# Fitting a minibinder to a bacterial stress-response A/B barrel protein

The surface this binder covers is largely helical, with hydrophobic side chains set among charged ones, and it extends onto a loop and a strand. It belongs to a bacterial stress-response A/B barrel domain-containing protein.

Target sequence: MIKMIITLNRRKGMTHEEFTDYQRNVHRPLLMSIPEAKQYIRRFVVSYPVPAPRYPEPAYDSVVEAWFDSMADLEALFFSENFLKIVDPDHENFIDLSTFGRIICEEDVVIDGE

Starting minibinder, 85 residues: MVRVRFKIRGKEYEVEQPKEDIEKLINGEDLEIIIDGEEILHLEPEGVIQDDNELYLPGLVEIKDLETGEYKIKEMMSVRAEIID

A model of the two together, with the target as the first chain:
Amino acid sequence: MIKMIITLNRRKGMTHEEFTDYQRNVHRPLLMSIPEAKQYIRRFVVSYPVPAPRYPEPAYDSVVEAWFDSMADLEALFFSENFLKIVDPDHENFIDLSTFGRIICEEDVVIDGE
Amino acid sequence: MVRVRFKIRGKEYEVEQPKEDIEKLINGEDLEIIIDGEEILHLEPEGVIQDDNELYLPGLVEIKDLETGEYKIKEMMSVRAEIID
């Protein structure tokens, strides 16, 4: 099981709210519209930072976590024709791609919630 | 000579390449390009998807400062290349 973390910031000219609206209502359905997304993604979570008084302003507009059975499955999605032609081009509509972050990691689940 | 525009991490690189180099990209062969005398773009494609004048090139992408040898990018990703002329 491989976990990928993506960190995103909004493109120039967007508010945070416009970015989260776009990612939630435009980009996320677009990703889910290709068959490879459901075929290879085991779990998919998007976190939208919220204001917390007495804590620093968030460094990101959103954080994506995605789980795959293997690196091969991860690449089978992200290098697929459907992803490259349909999903990937939409990133520039709401993301400042110069700030894009990606981390490939293993999880150590220390406390498993409910 | 053919003009090609690469889009990598939100930045566009427009270069002129011999027709033979464009054929290398279409066939998924490795290609190395010097950009503006300042950077080296090195592509090792692991696949090629072509749609008209556009190429999608998943594989290893390296961008290196020509003078210092420092890598600005060294990562598996997909590059979009547009053949303009």

All structures here are predicted, and the changes in binding are computed from them rather than measured. Each mutant is made from the best design so far and compared with it. Target residues are always marked as such, and all others belong to the binder.

## The strands facing target Phe79 and Leu84

Problem: Ile33 in strand 3 has no steady target contact, while Ser78 in strand 6 rests against target Leu84. What do p.Ile33Val and p.Ser78Pro do together?

Solution: The pair is predicted to boost binding, and both mutations are carried forward. Val33 stays out of contact, but Pro78 meets target Leu84 and Asp88, and Arg80 gains contact with target Pro89. The proline ring may fit this surface well, though this mutant alone cannot assign credit.

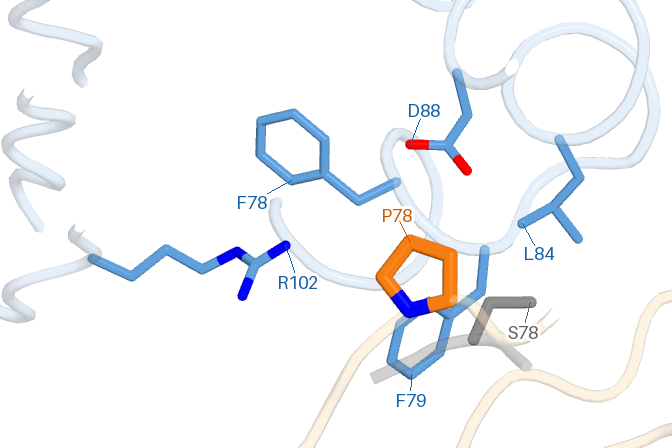
The p.Ser78Pro site, with the old side chain gray, the new one orange, and target Phe78, Phe79, Leu84, Asp88 and Arg102 blue. Throughout, dashed lines are the polar contacts of just the one model drawn; the description keeps to bonds found in a majority of the models.

Problem: Gly59 in strand 5 just grazes target Phe79. What follows from p.Gly59Tyr?

Solution: Predicted binding is greatly diminished. Tyr59 finds no steady partner on the target. The site may lack room for a ring or need glycine's backbone flexibility.

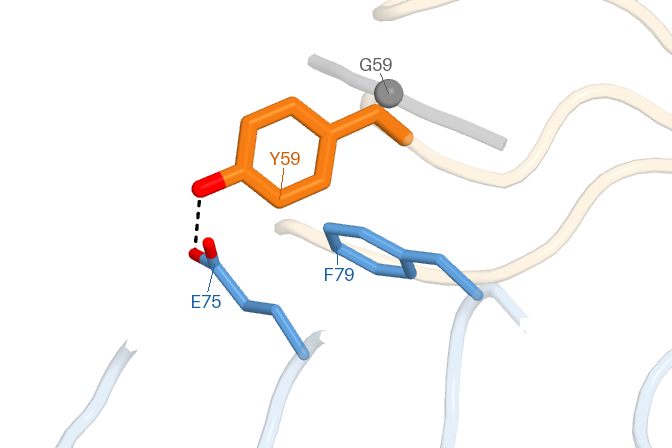
The p.Gly59Tyr site with target Glu75 and Phe79.

Problem: Tyr56 in strand 5 lies against target Leu84 and Lys85. How does p.Tyr56Asp fare?

Solution: It is predicted to diminish binding sharply. Asp56 still touches target Leu84 and forms a salt bridge with target Lys85, but Asp51 loses its own bridge to that lysine, and Arg80 loses one to target Glu92. The new charge pair probably cannot replace these and a broad aromatic surface.

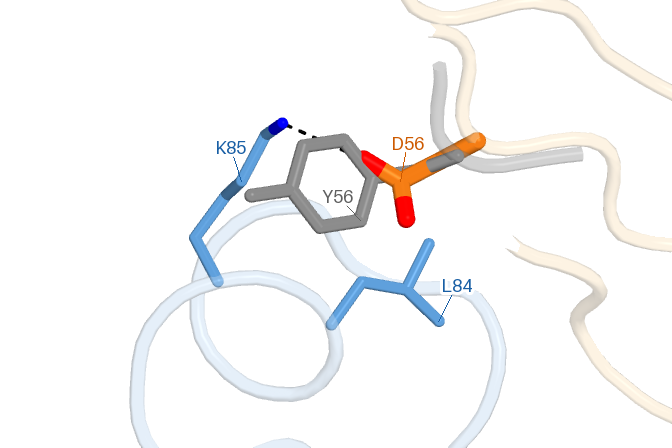
The p.Tyr56Asp site with target Leu84 and Lys85.

Problem: Gly47 in strand 4 makes no consistent contact with the target. What does p.Gly47Asn do?

Solution: A boost in binding is predicted, and the mutation is kept. Asn47 only brushes target Phe79, so the contacts do little to explain the gain.

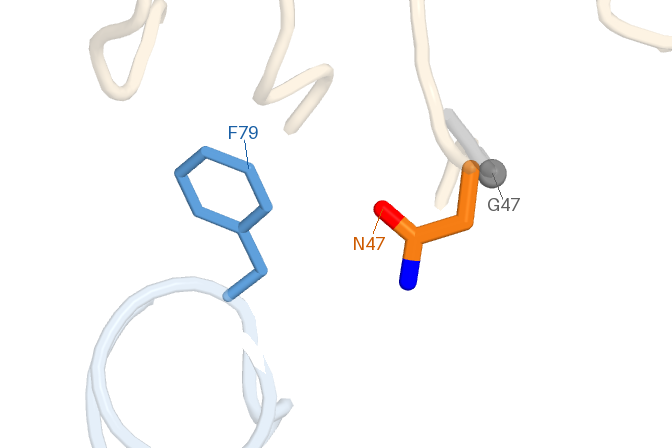
The p.Gly47Asn site with target Phe79.

Problem: Leu57 in strand 5 also lacks a steady target contact. What happens with p.Leu57Ala?

Solution: The mutation is predicted to diminish binding. Ala57 remains out of contact, and Arg80 leaves target Pro89. Leucine's bulk may support the binder's own fold and so position other residues.

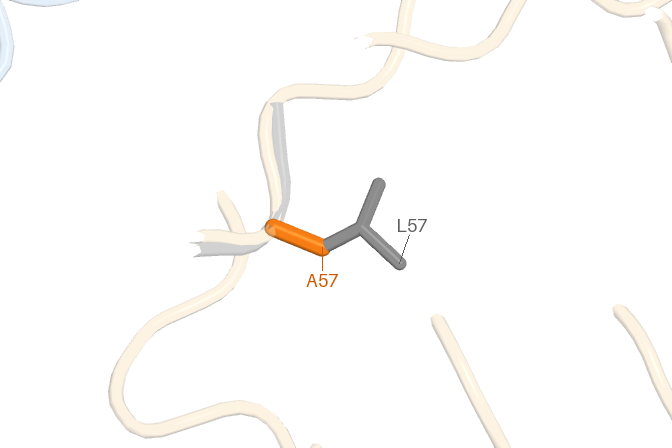
The p.Leu57Ala site, with no target residue near enough to be drawn.

Problem: Pro58 in strand 5 sits against target Phe79 and Leu84, and Pro78 now rests on target Asp88. What comes of p.Pro58Ala with p.Pro78Phe?

Solution: Together they diminish predicted binding. Ala58 keeps both contacts, and the new phenylalanine reaches target Phe78, Phe83, Leu84 and Asp88. Asn47 gains a hydrogen bond to the backbone of target Phe79, and Met76 a backbone hydrogen bond to target Arg102. These added contacts leave the loss unexplained.

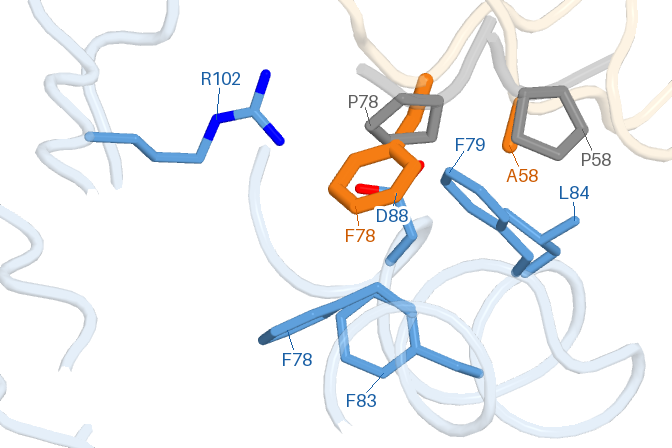
The p.Pro78Phe and p.Pro58Ala sites with target Phe78, Phe79, Phe83, Leu84, Asp88 and Arg102.

Problem: With Pro78 against target Asp88, what is the effect of restoring the original residue through p.Pro78Ser?

Solution: The reversal is predicted to diminish binding. Ser78 only skims target Phe79 and Leu84. Glu46 leaves target Phe79 and nears the like-charged target Glu75, while Arg9 loses hydrogen bonds to the target backbone. This isolates a contribution from proline, whose rigidity may set the binder's alignment.

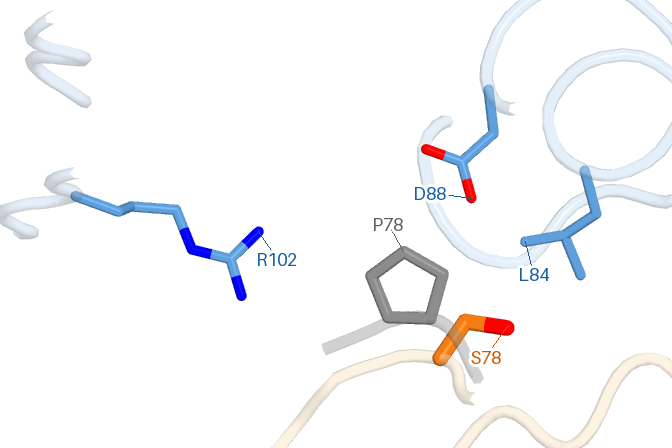
The p.Pro78Ser site with target Leu84, Asp88 and Arg102.

## The binder loop and the strands across the interface

Problem: Arg9, in a loop, hydrogen-bonds to the backbone of target Ser98 and Phe100, close to the like charge of target Arg102. How does p.Arg9Thr fare?

Solution: Binding is predicted to diminish. Thr9 makes only glancing contact with target Leu97 and Ser98. It removes the charge repulsion but is probably too short to supply the hydrogen bonds.

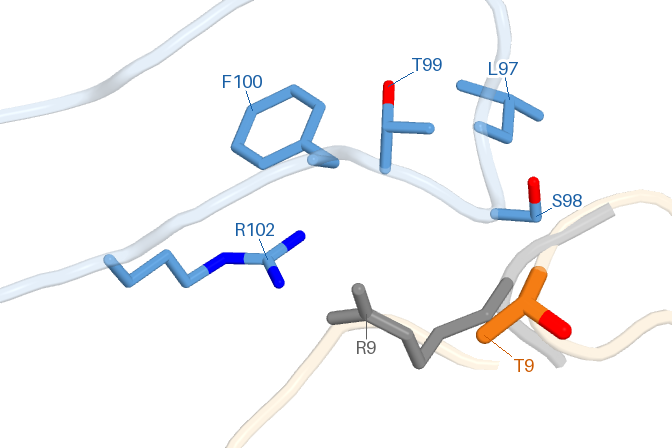
The p.Arg9Thr site with target Leu97, Ser98, Thr99, Phe100 and Arg102.

Problem: Pro58 touches target Phe79 and Leu84, and Pro78 touches target Asp88. What do p.Pro58Ala and p.Pro78His produce?

Solution: This mutant shows diminished binding in the prediction. Ala58 retains its partners. His78 lies against target Phe78, Phe83, Leu84 and Asp88, hydrogen-bonding to the first one's backbone and to the aspartate. Asn47 and Ile49 gain contacts too, but Arg9 loses its hydrogen bonds, suggesting that local gains come at the loop's expense.

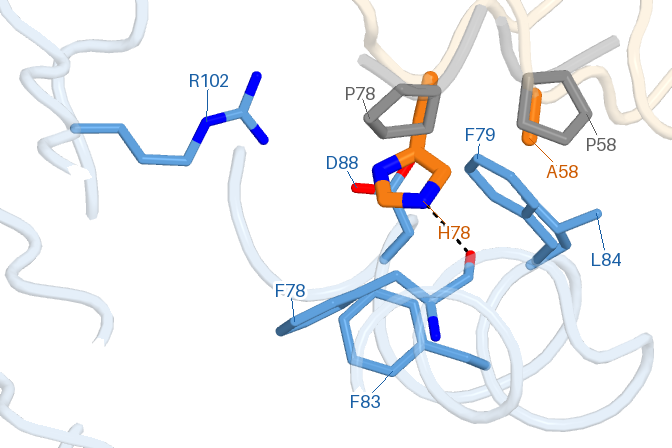
The p.Pro78His and p.Pro58Ala sites with target Phe78, Phe79, Phe83, Leu84, Asp88 and Arg102.

Problem: Arg9 bonds to the backbone of target Ser98 and Phe100, and Gly59 grazes target Phe79. What about p.Arg9Met with p.Gly59Lys?

Solution: The pair is predicted to diminish binding greatly, and the binder cannot be placed reliably. Methionine lacks arginine's side-chain hydrogen-bond donors, and lysine, like tyrosine earlier, may crowd position 59. Either could be responsible.

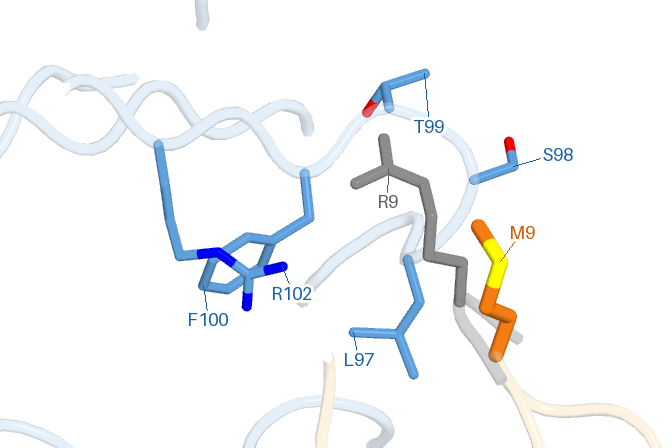
The p.Arg9Met site with target Leu97, Ser98, Thr99, Phe100 and Arg102.

Problem: Asp51 in strand 4 lies against target Lys85 and forms a salt bridge with it. What does p.Asp51Pro do?

Solution: It strongly diminishes modelled binding. Pro51 still touches the lysine but cannot pair with its charge. The missing bridge is a likely cause, and proline may also distort this strand.

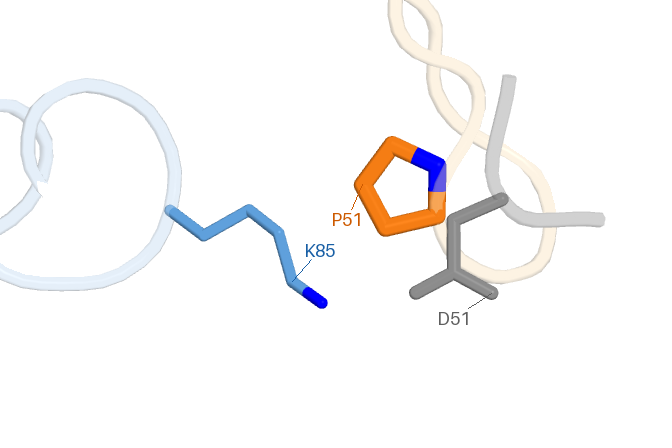
The p.Asp51Pro site with target Lys85.

## Strand 6 and its neighbors

Problem: Pro58 contacts target Phe79 and Leu84, while Met77 in strand 6 brushes target Phe79 and Arg102. How does p.Pro58Ala with p.Met77Leu compare?

Solution: Predicted binding is essentially unchanged, and the pair is not kept. Ala58 holds the same contacts, and Leu77 grazes only target Arg102. Asn47 gains a hydrogen bond to the backbone of target Phe79, perhaps offsetting the salt bridge that Glu75 loses with target Arg102.

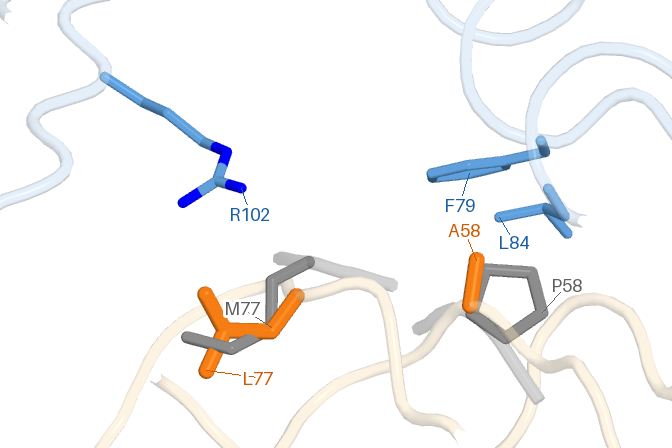
The p.Pro58Ala and p.Met77Leu sites with target Phe79, Leu84 and Arg102.

Problem: Pro78 rests on target Asp88. What does p.Pro78His do by itself?

Solution: It is predicted to diminish binding markedly. His78 makes the same contacts as before and adds target Phe79, while Arg9 again loses its hydrogen bonds. Histidine may shift the binder's alignment, and the milder loss alongside p.Pro58Ala suggests that alanine helps accommodate it.

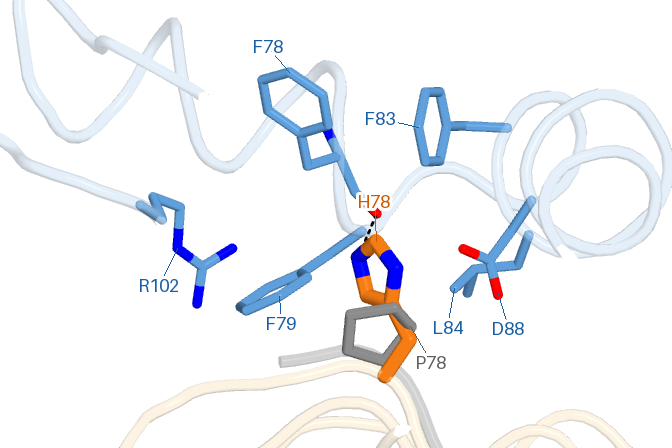
The p.Pro78His site with target Phe78, Phe79, Phe83, Leu84, Asp88 and Arg102.

Problem: Pro78 meets target Asp88, and nearby Arg80 touches target Pro89 and forms a salt bridge with target Glu92. What follows from p.Pro78Arg with p.Arg80Val?

Solution: Computed binding is greatly diminished, and no dependable arrangement of the complex emerges. Losing the proline and losing the salt bridge are both plausible causes.

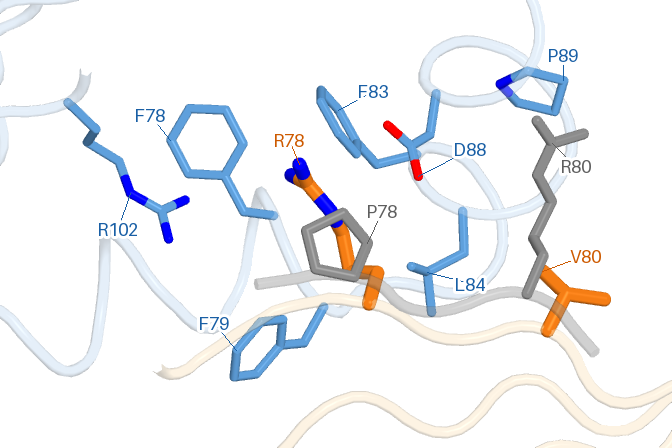
The p.Pro78Arg and p.Arg80Val sites with target Phe78, Phe79, Phe83, Leu84, Asp88, Pro89 and Arg102.

Problem: The binder's Glu75 forms a salt bridge with target Arg102, and Met77 lightly touches target Phe79 and Arg102. What do p.Glu75Arg and p.Met77Leu do?

Solution: They are predicted to diminish binding severely, leaving the binder's placement uncertain. Because p.Met77Leu also appears in a neutral mutant, suspicion falls on the positive charge introduced beside target Arg102, though that mutation is not tested alone.

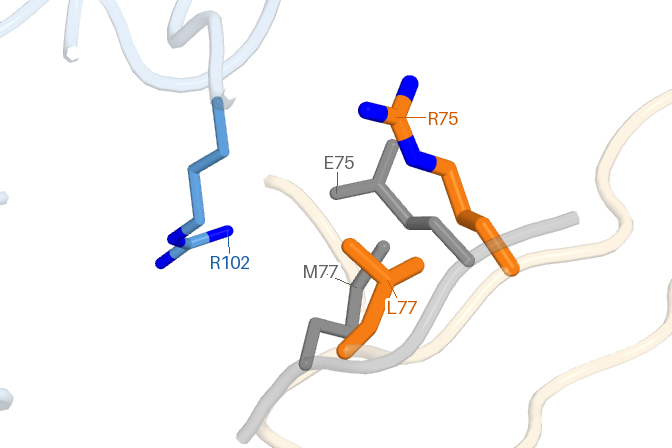
The p.Glu75Arg and p.Met77Leu sites with target Arg102.

## The loop beside target Ser98 and the body of the binder

Problem: Arg9 donates hydrogen bonds to the backbone of target Ser98 and Phe100. How does p.Arg9Phe fare?

Solution: The prediction is for diminished binding. Phe9 settles against target Phe100, Met76 gains a backbone hydrogen bond to target Arg102, and Pro78 reaches target Leu84. Aromatic contact seems a poor substitute for the loop's polar bonds.

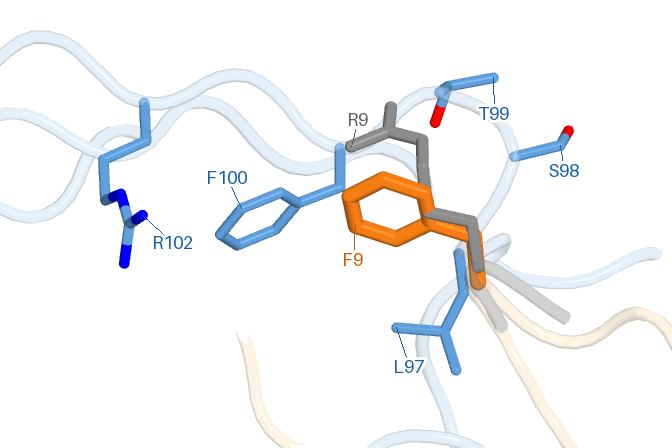
The p.Arg9Phe site with target Leu97, Ser98, Thr99, Phe100 and Arg102.

Problem: Arg9 has those same backbone partners, and Pro58 lies on target Phe79 and Leu84. What comes of p.Arg9Lys with p.Pro58Ala?

Solution: This mutant is predicted to boost binding and becomes the best design so far. Lys9 makes a backbone-to-backbone hydrogen bond with target Ser98 and bonds to the backbone of target Phe100, still near target Arg102. Ala58 keeps its contacts, and Asn47 bonds to the backbone of target Phe79. Lysine may preserve the loop's hold while alanine lets Asn47 engage, but neither earns sole credit.

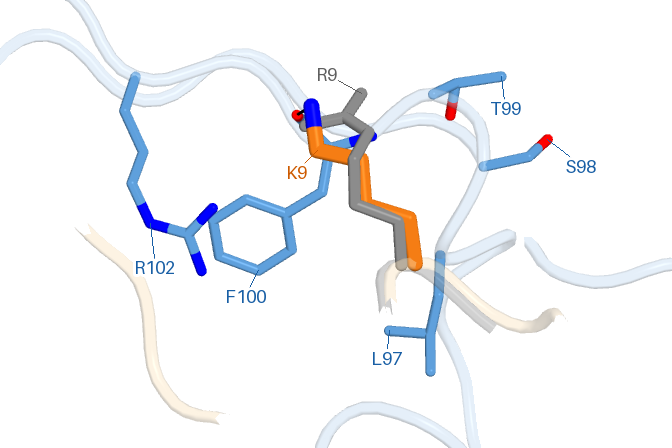
The p.Arg9Lys site with target Leu97, Ser98, Thr99, Phe100 and Arg102.

Problem: Asn27 in helix 1 has no steady target contact, and Pro78 touches target Asp88. What happens with p.Asn27Glu and p.Pro78His?

Solution: They are predicted to diminish binding. Glu27 stays out of contact, while His78 meets target Phe78, Phe83, Leu84 and Asp88. Lys9 loses its bond to target Phe100, echoing the other histidine mutants, so the loop may again be displaced.

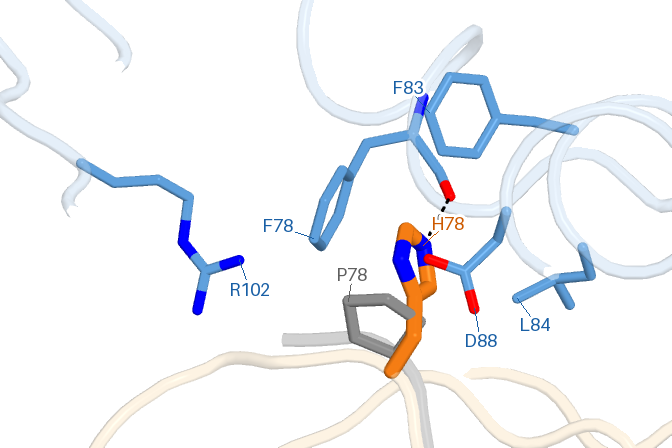
The p.Pro78His site with target Phe78, Phe83, Leu84, Asp88 and Arg102.

Problem: Gly10 in the loop skims target Leu97, and Leu57 now grazes target Leu84. What do p.Gly10Met and p.Leu57Val produce?

Solution: Predicted binding diminishes. Met10 lies against target Leu97, Val57 has no steady target contact, and Lys9 leans on target Ser98 but loses its bond to target Phe100. An altered loop or weaker support from a smaller residue 57 could account for this.

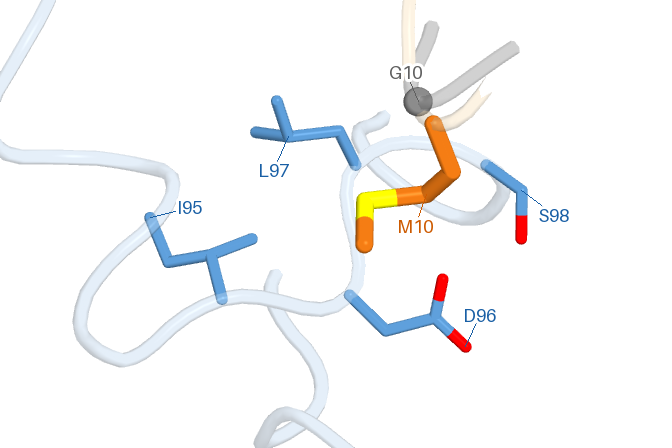
The p.Gly10Met site with target Ile95, Asp96, Leu97 and Ser98.

## The whole interface

The best design overall carries p.Arg9Lys, p.Ile33Val, p.Gly47Asn, p.Pro58Ala and p.Ser78Pro. Together they are predicted to boost binding greatly over the start, and the interface is modelled with confidence.

Final sequence: MVRVRFKIKGKEYEVEQPKEDIEKLINGEDLEVIIDGEEILHLEPENVIQDDNELYLAGLVEIKDLETGEYKIKEMMPVRAEIID

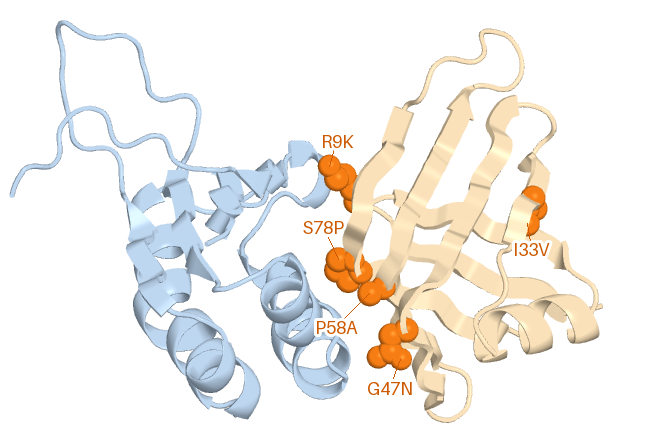
The final complex, with the target pale blue, the binder pale orange, and side chains that differ from the start as orange spheres.

The predictions favor a binder that covers target Phe79 and Leu84 with aromatic Tyr56, compact Ala58 and Met76, while Asn47 hydrogen-bonds to the backbone of target Phe79. Glu46 also rests on that phenylalanine, and Ile49 on target Glu81. Proline is preferred at position 78, against target Asp88. Around this center, the favored charges are complementary: Asp51 for target Lys85, Glu75 for target Arg102, and Arg80 for target Glu92. Position 9 does best with a long hydrogen-bond donor, lysine or arginine, despite the positive charge nearby.

The predictions argue against bulk at position 59, shrinking Leu57, swapping Tyr56 for an acid, and removing or reversing the paired charges. They also disfavor large side chains at position 78, where touching more of the target does not translate into better modelled binding.